The binder covers a mostly helical surface of a PIN domain-containing protein from Lentisphaerota, where acidic and polar side chains lie among hydrophobic ones. It is a nanobody (VHH) of 117 residues, numbered sequentially along the chain rather than by an antibody scheme. All structures and binding outcomes described here are computed predictions, not measurements.

Target sequence: MKLLVGTDILIDVALDRMPFSNDASLLLDKLEMRQADGFIAWHSLSNLYYICSSSVHDRKLKGYIKELLLFLSVSETTTKDAIHALDLNVGDFEDAMQISAAISCKADYMVTRNIRDFKHSPVPAYLPGEMIGIIDRNL

Starting nanobody: QVQLVESGGGLVQPGGSLRLSCAASRSTLFSPTMGWYRQAPGKERESVASHRYLHDPEYADSVKGRFTISRDNAKNTVYLQMNSLKPEDTAVYYCTTYMHYSKEYSWGQGTQVTVSS

A model of the two together, with the target as the first chain:
């Protein structure tokens, strides 16, 4: 089972954004245990860094990214995937880029708090708590 | 379930140092609060130190400046460095994880620390 992890999930953990960081942190531990195959979009790393860099020191933030990359794979995307994102009928282009990355890695699901922004995604999107339940049923 | 195994306890003179170790049986990096509790004879368990990933450690007032919690993620191991030990630090020390989602603690078996002249 392949999941594309939304940028917001990674930020919730890095900034300990309660109550959301509880489910987000548990999800990352399950992916680290290989209970599902986790993927991220390339641009999500840039957004994670710049959003969190005012609150988390450079060394800690890079350490977090390094820990994530021990078990999360970056979805392989090229020019055609960026063009595909432009063709998606999705209001937020950053979200369109995440959807295109999910398609490229053949993700079964996306996980995000912003379900409304992914309402029309061809890859189904779930909240972290819902995704934990799906993972647990497939064990 | 996560299994926790403490080591490093023993007998030490006042002013001495010990380093406790706690090995976890599986990765628990992101979700739990890792910590140390202690229980002296006839007393309630008390929190000594705790750490949530990416955040500053928290310490009991009685040990601030003397004890340091740290973690080696590659080994799934949490440490408690105890310096300037006092007789009142004598207790069984327990490694813990607290899972915020389920509101459940997991506990190790405990390791005895005795500070006596």

The first candidate, R52S in CDR2, ranks worse than the starting design. The binder's Arg52 forms a salt bridge with target Asp16 and a hydrogen bond to target Asn22, whereas the serine variant has no reliable placement on the target. A short, neutral side chain probably cannot replace arginine's reach and charge.

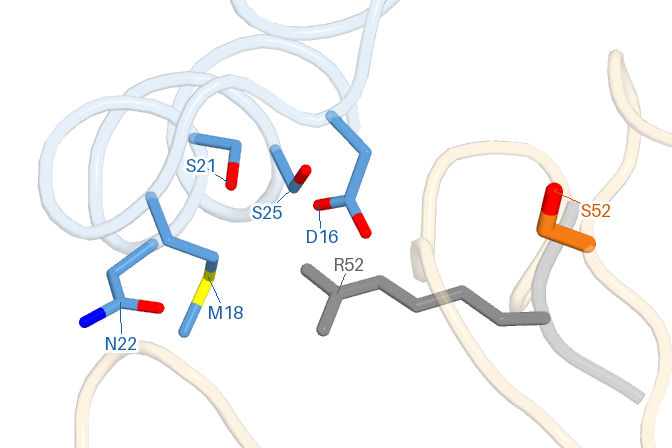
R52S near target Asp16 and Asn22, with the old side chain in gray, the new one in orange and target residues in blue. Throughout, dashed lines are the polar contacts of just the one model drawn; only those that persist from model to model count as bonds in the text.

S31N, L54F and Y101V together are predicted to be deleterious. In the starting design, Ser31 hydrogen-bonds to target Asp29 and rests against Ser25 and Leu26, Leu54 meets target Ala14 and Tyr64, and Tyr101 lies against target Asp23 and Leu26. The candidate's binding position is uncertain, and no single substitution can be blamed.

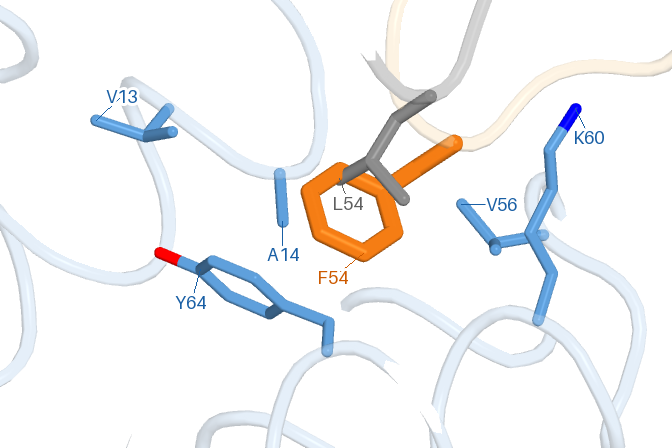
L54F with target Ala14, Lys60 and Tyr64.

With F30R in CDR1, the modelled interaction gets weaker. The binder's Phe30 nestles among target Ser25, Leu28, Asp29, Tyr64, Leu68 and Phe71, while its backbone hydrogen-bonds to Ser25 and Asp29. Arginine leaves the complex poorly defined, plausibly because this largely hydrophobic pocket needs a nonpolar group to fill it.

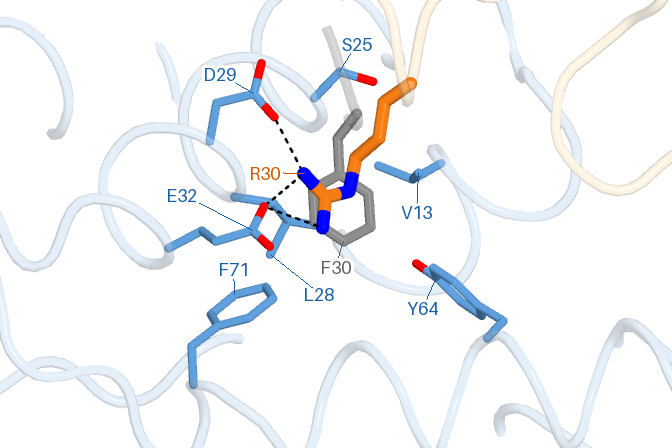
F30R with target Leu28, Asp29, Tyr64 and Phe71.

P32G, also in CDR1, ranks better. The binder's Pro32 only grazes target Asp29, glycine makes no lasting contact, and Arg52 loses its hydrogen bond to target Asn22, so the contacts do not explain the gain. Glycine may give the loop more freedom to seat its neighbours. This candidate becomes the best design so far.

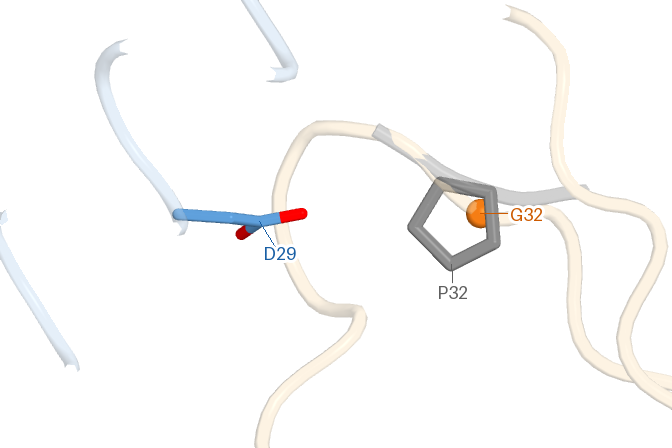
P32G beside target Asp29.

Y98F in CDR3 is predicted to be neutral. Neither ring engages the target consistently, so the lost hydroxyl appears dispensable. A hydrogen bond forms elsewhere, between binder Asn73 and target Glu67, without a net benefit, and Tyr98 stays.

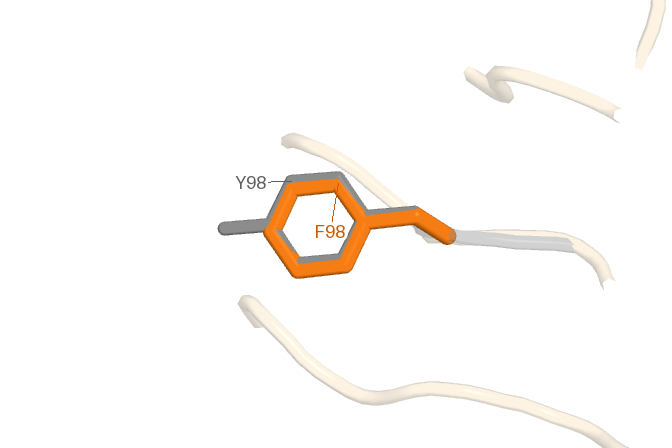
Y98F, with no target residue close enough to be drawn.

H55F in CDR2 leaves the ranking about the same. Histidine and phenylalanine both lie against target Asp16, suggesting that either flat ring can serve, although binder Tyr53 loses its contact with target Tyr64. The substitution is not kept.

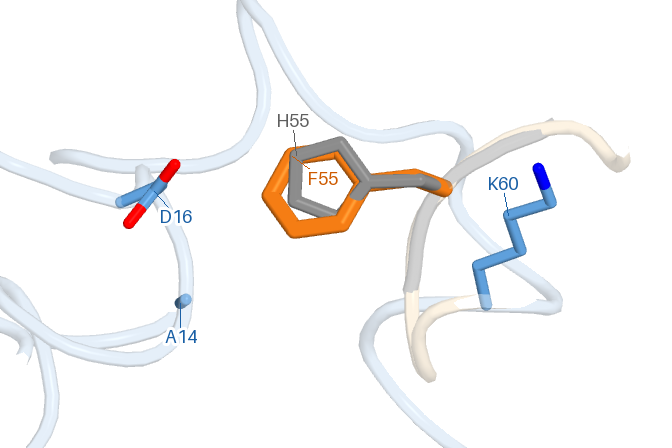
H55F with target Ala14, Asp16 and Lys60.

The combination of L29T, S31T and L54V is expected to hurt. Beforehand, the binder's Leu29 and Ser31 both hydrogen-bond to target Asp29, and Leu54 meets target Ala14 and Tyr64. The nanobody now sits differently: Thr29 loses regular contact, Thr31 just brushes target Met33, and Val54 touches target Leu70. The three β-branched residues may fit the original arrangement poorly, but their effects cannot be separated.

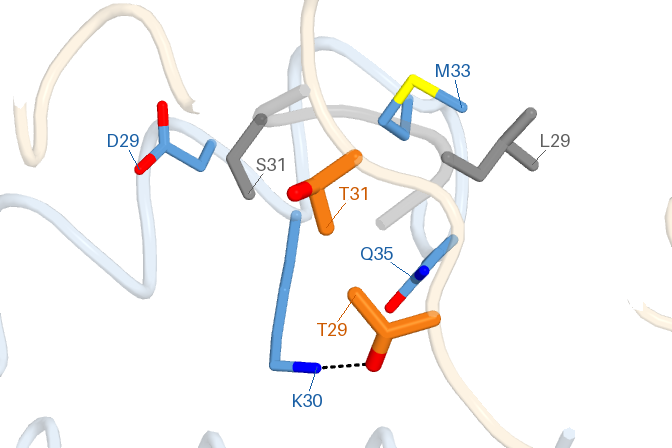
S31T and L29T near target Asp29 and Met33, with the old binder laid onto the new pose.

For Y101N in CDR3, the predicted effect is positive. Tyrosine and asparagine both contact target Leu26, so the contacts offer no direct explanation. A small amide may suit the neighbouring polar target residues, Asn22 and Asp23, better than a bulky ring. Asn101 joins Gly32 in the best design so far.

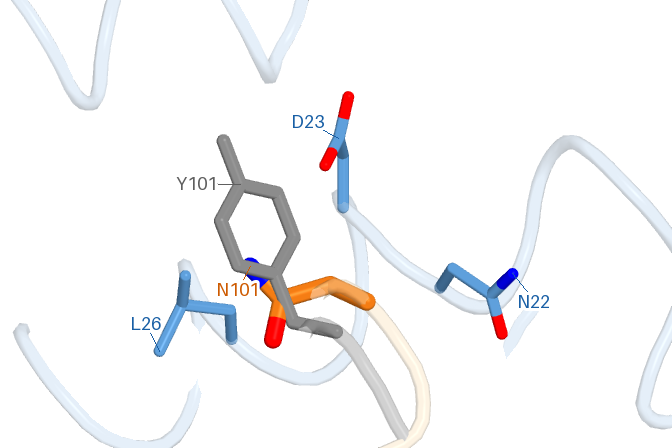
Y101N with target Asn22, Asp23 and Leu26.

S27M in CDR1 ranks worse. The binder's Ser27 hydrogen-bonds to target Glu32, while methionine merely leans against it. The likely cost is the loss of a hydroxyl partner for the carboxylate, and serine is retained.

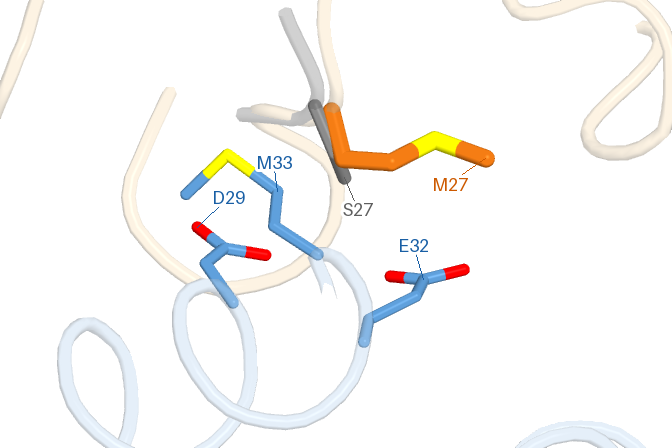
S27M with target Asp29, Glu32 and Met33.

F30S is predicted to be strongly deleterious. The binder's phenylalanine fills the pocket lined by target Leu28, Tyr64, Leu68 and Phe71, and with serine no dependable binding position emerges. Since both a long charged residue and a small polar one fare poorly here, burial of a large hydrophobic group is probably what matters.

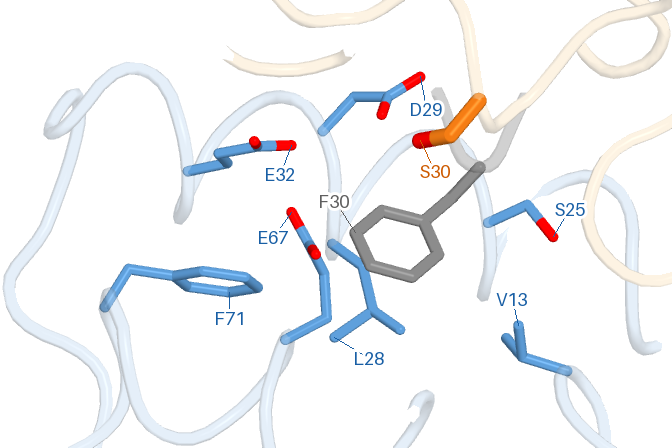
F30S near target Val13, Leu28 and Phe71, with the variant laid onto the earlier design's pose.

With R26K, T28Y and M99L together, the modelled interaction gets much stronger. Contact with target Met33 passes from binder position 26 to position 28: Arg26 rests against it and Lys26 does not, while Tyr28 reaches it in place of a threonine that only skims target Asp29. Neither methionine nor leucine at binder position 99 makes persistent contact. An aromatic ring suits methionine's sulfur-containing side chain, but no candidate isolates this contribution. All three substitutions enter the best design so far.

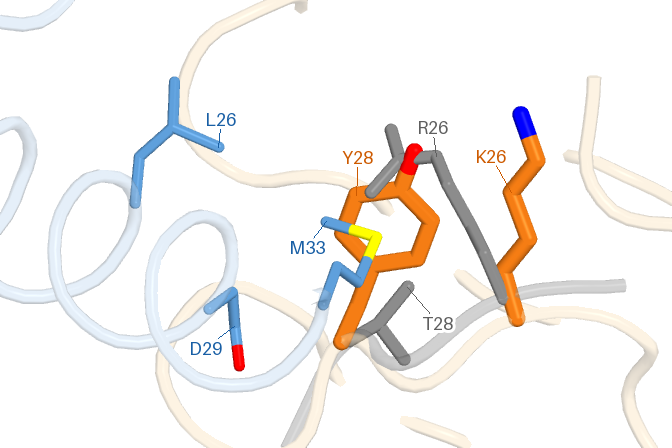
T28Y and R26K with target Leu26, Asp29 and Met33.

A candidate carrying Y28V, L99F and N101Y ranks far worse. Unlike Tyr28, Val28 misses target Met33 and only grazes Asp29, although binder Lys26 picks up a Met33 contact. Position 99 still does not engage the target. In the best design so far, Asn101 hydrogen-bonds to the backbone of target Asn22 and to Asp23; tyrosine keeps contact with Asn22 and Leu26 but forms neither bond. The losses at positions 28 and 101 may both contribute.

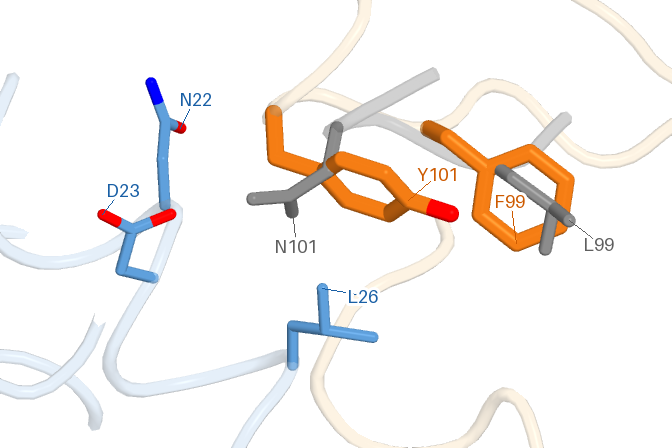
N101Y and L99F with target Asn22, Asp23 and Leu26.

The predicted effect of L29H, S31K and N101W is strongly negative. The replaced binder residues supply hydrogen bonds to target Asp29, from positions 29 and 31, and to target Asn22 and Asp23, from position 101. The candidate cannot be placed with any certainty. Lysine and tryptophan may crowd sites that suit small polar groups, though individual effects are unresolved.

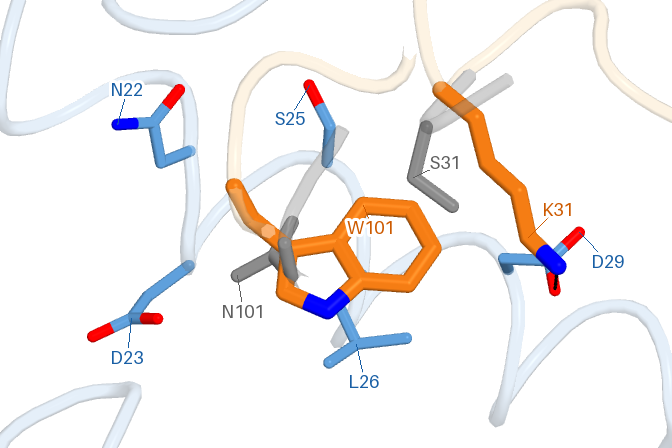
S31K and N101W with target Asn22, Asp23, Ser25, Leu26 and Asp29.

L29T alone, in CDR1, is expected to hurt considerably. Threonine keeps leucine's backbone hydrogen bond to target Asp29 and adds a hydrogen bond to target Glu32, so the contacts do not account for the result. Leucine may help shape the loop, which would fit the poor showing of every candidate that replaces it.

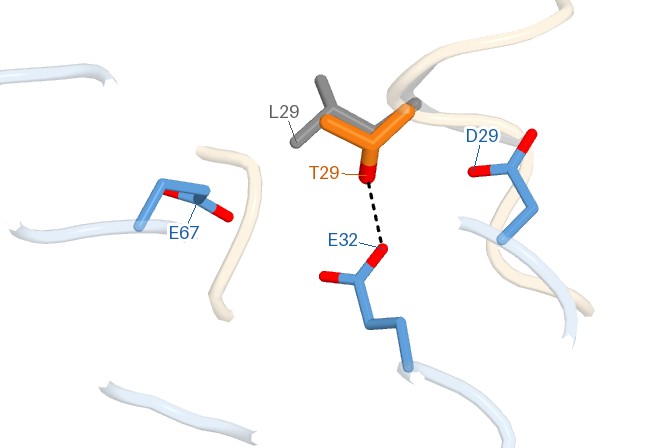
L29T with target Asp29, Glu32 and Glu67.

G32K ranks far worse as well. The binder's Gly32 lightly touches target Asp29, and lysine finds no stable partner despite the acidic surface. Because glycine outperforms both proline and lysine, this position probably depends on backbone freedom or a lack of bulk.

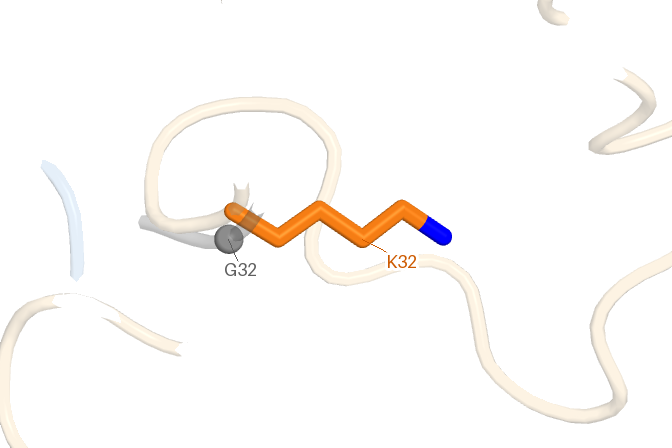
G32K, with no target residue close enough to be drawn.

The best design overall carries R26K, T28Y, P32G, M99L and Y101N. It ranks far better than the starting nanobody, and its interface is predicted with confidence.

Final sequence: QVQLVESGGGLVQPGGSLRLSCAASKSYLFSGTMGWYRQAPGKERESVASHRYLHDPEYADSVKGRFTISRDNAKNTVYLQMNSLKPEDTAVYYCTTYLHNSKEYSWGQGTQVTVSS

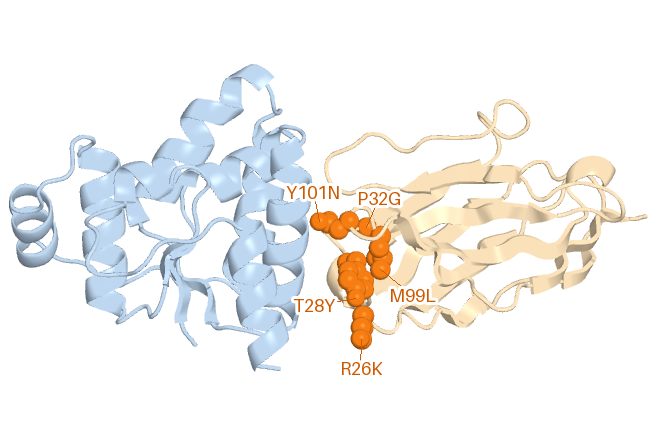
The final complex, with the target in pale blue, the binder in pale orange and the side chains that differ from the start as orange spheres.

For this target, the predictions favor an interface centred on CDR1, with binder Phe30 in the hydrophobic pocket formed by target Leu28, Tyr64, Leu68 and Phe71. Around it, they favor small hydroxyl side chains at binder positions 27 and 31, facing target Glu32 and Asp29, along with leucine at 29 and glycine at 32. Tyr28 against target Met33 belongs to the best combination, although its own share is unknown. In CDR2, the favored arrangement pairs Arg52 with target Asp16, sets Tyr53 and Leu54 against target Tyr64, and accepts histidine or phenylalanine at 55. In CDR3, it places a compact amide at 101 beside target Asn22 and Asp23.

The predictions disfavor polar or charged residues at binder position 30, loss of the arginine at 52, methionine at 27, threonine at 29, lysine at 32 and bulky rings at 101. An added hydrogen bond or positive charge does not by itself improve predicted binding to this acidic surface.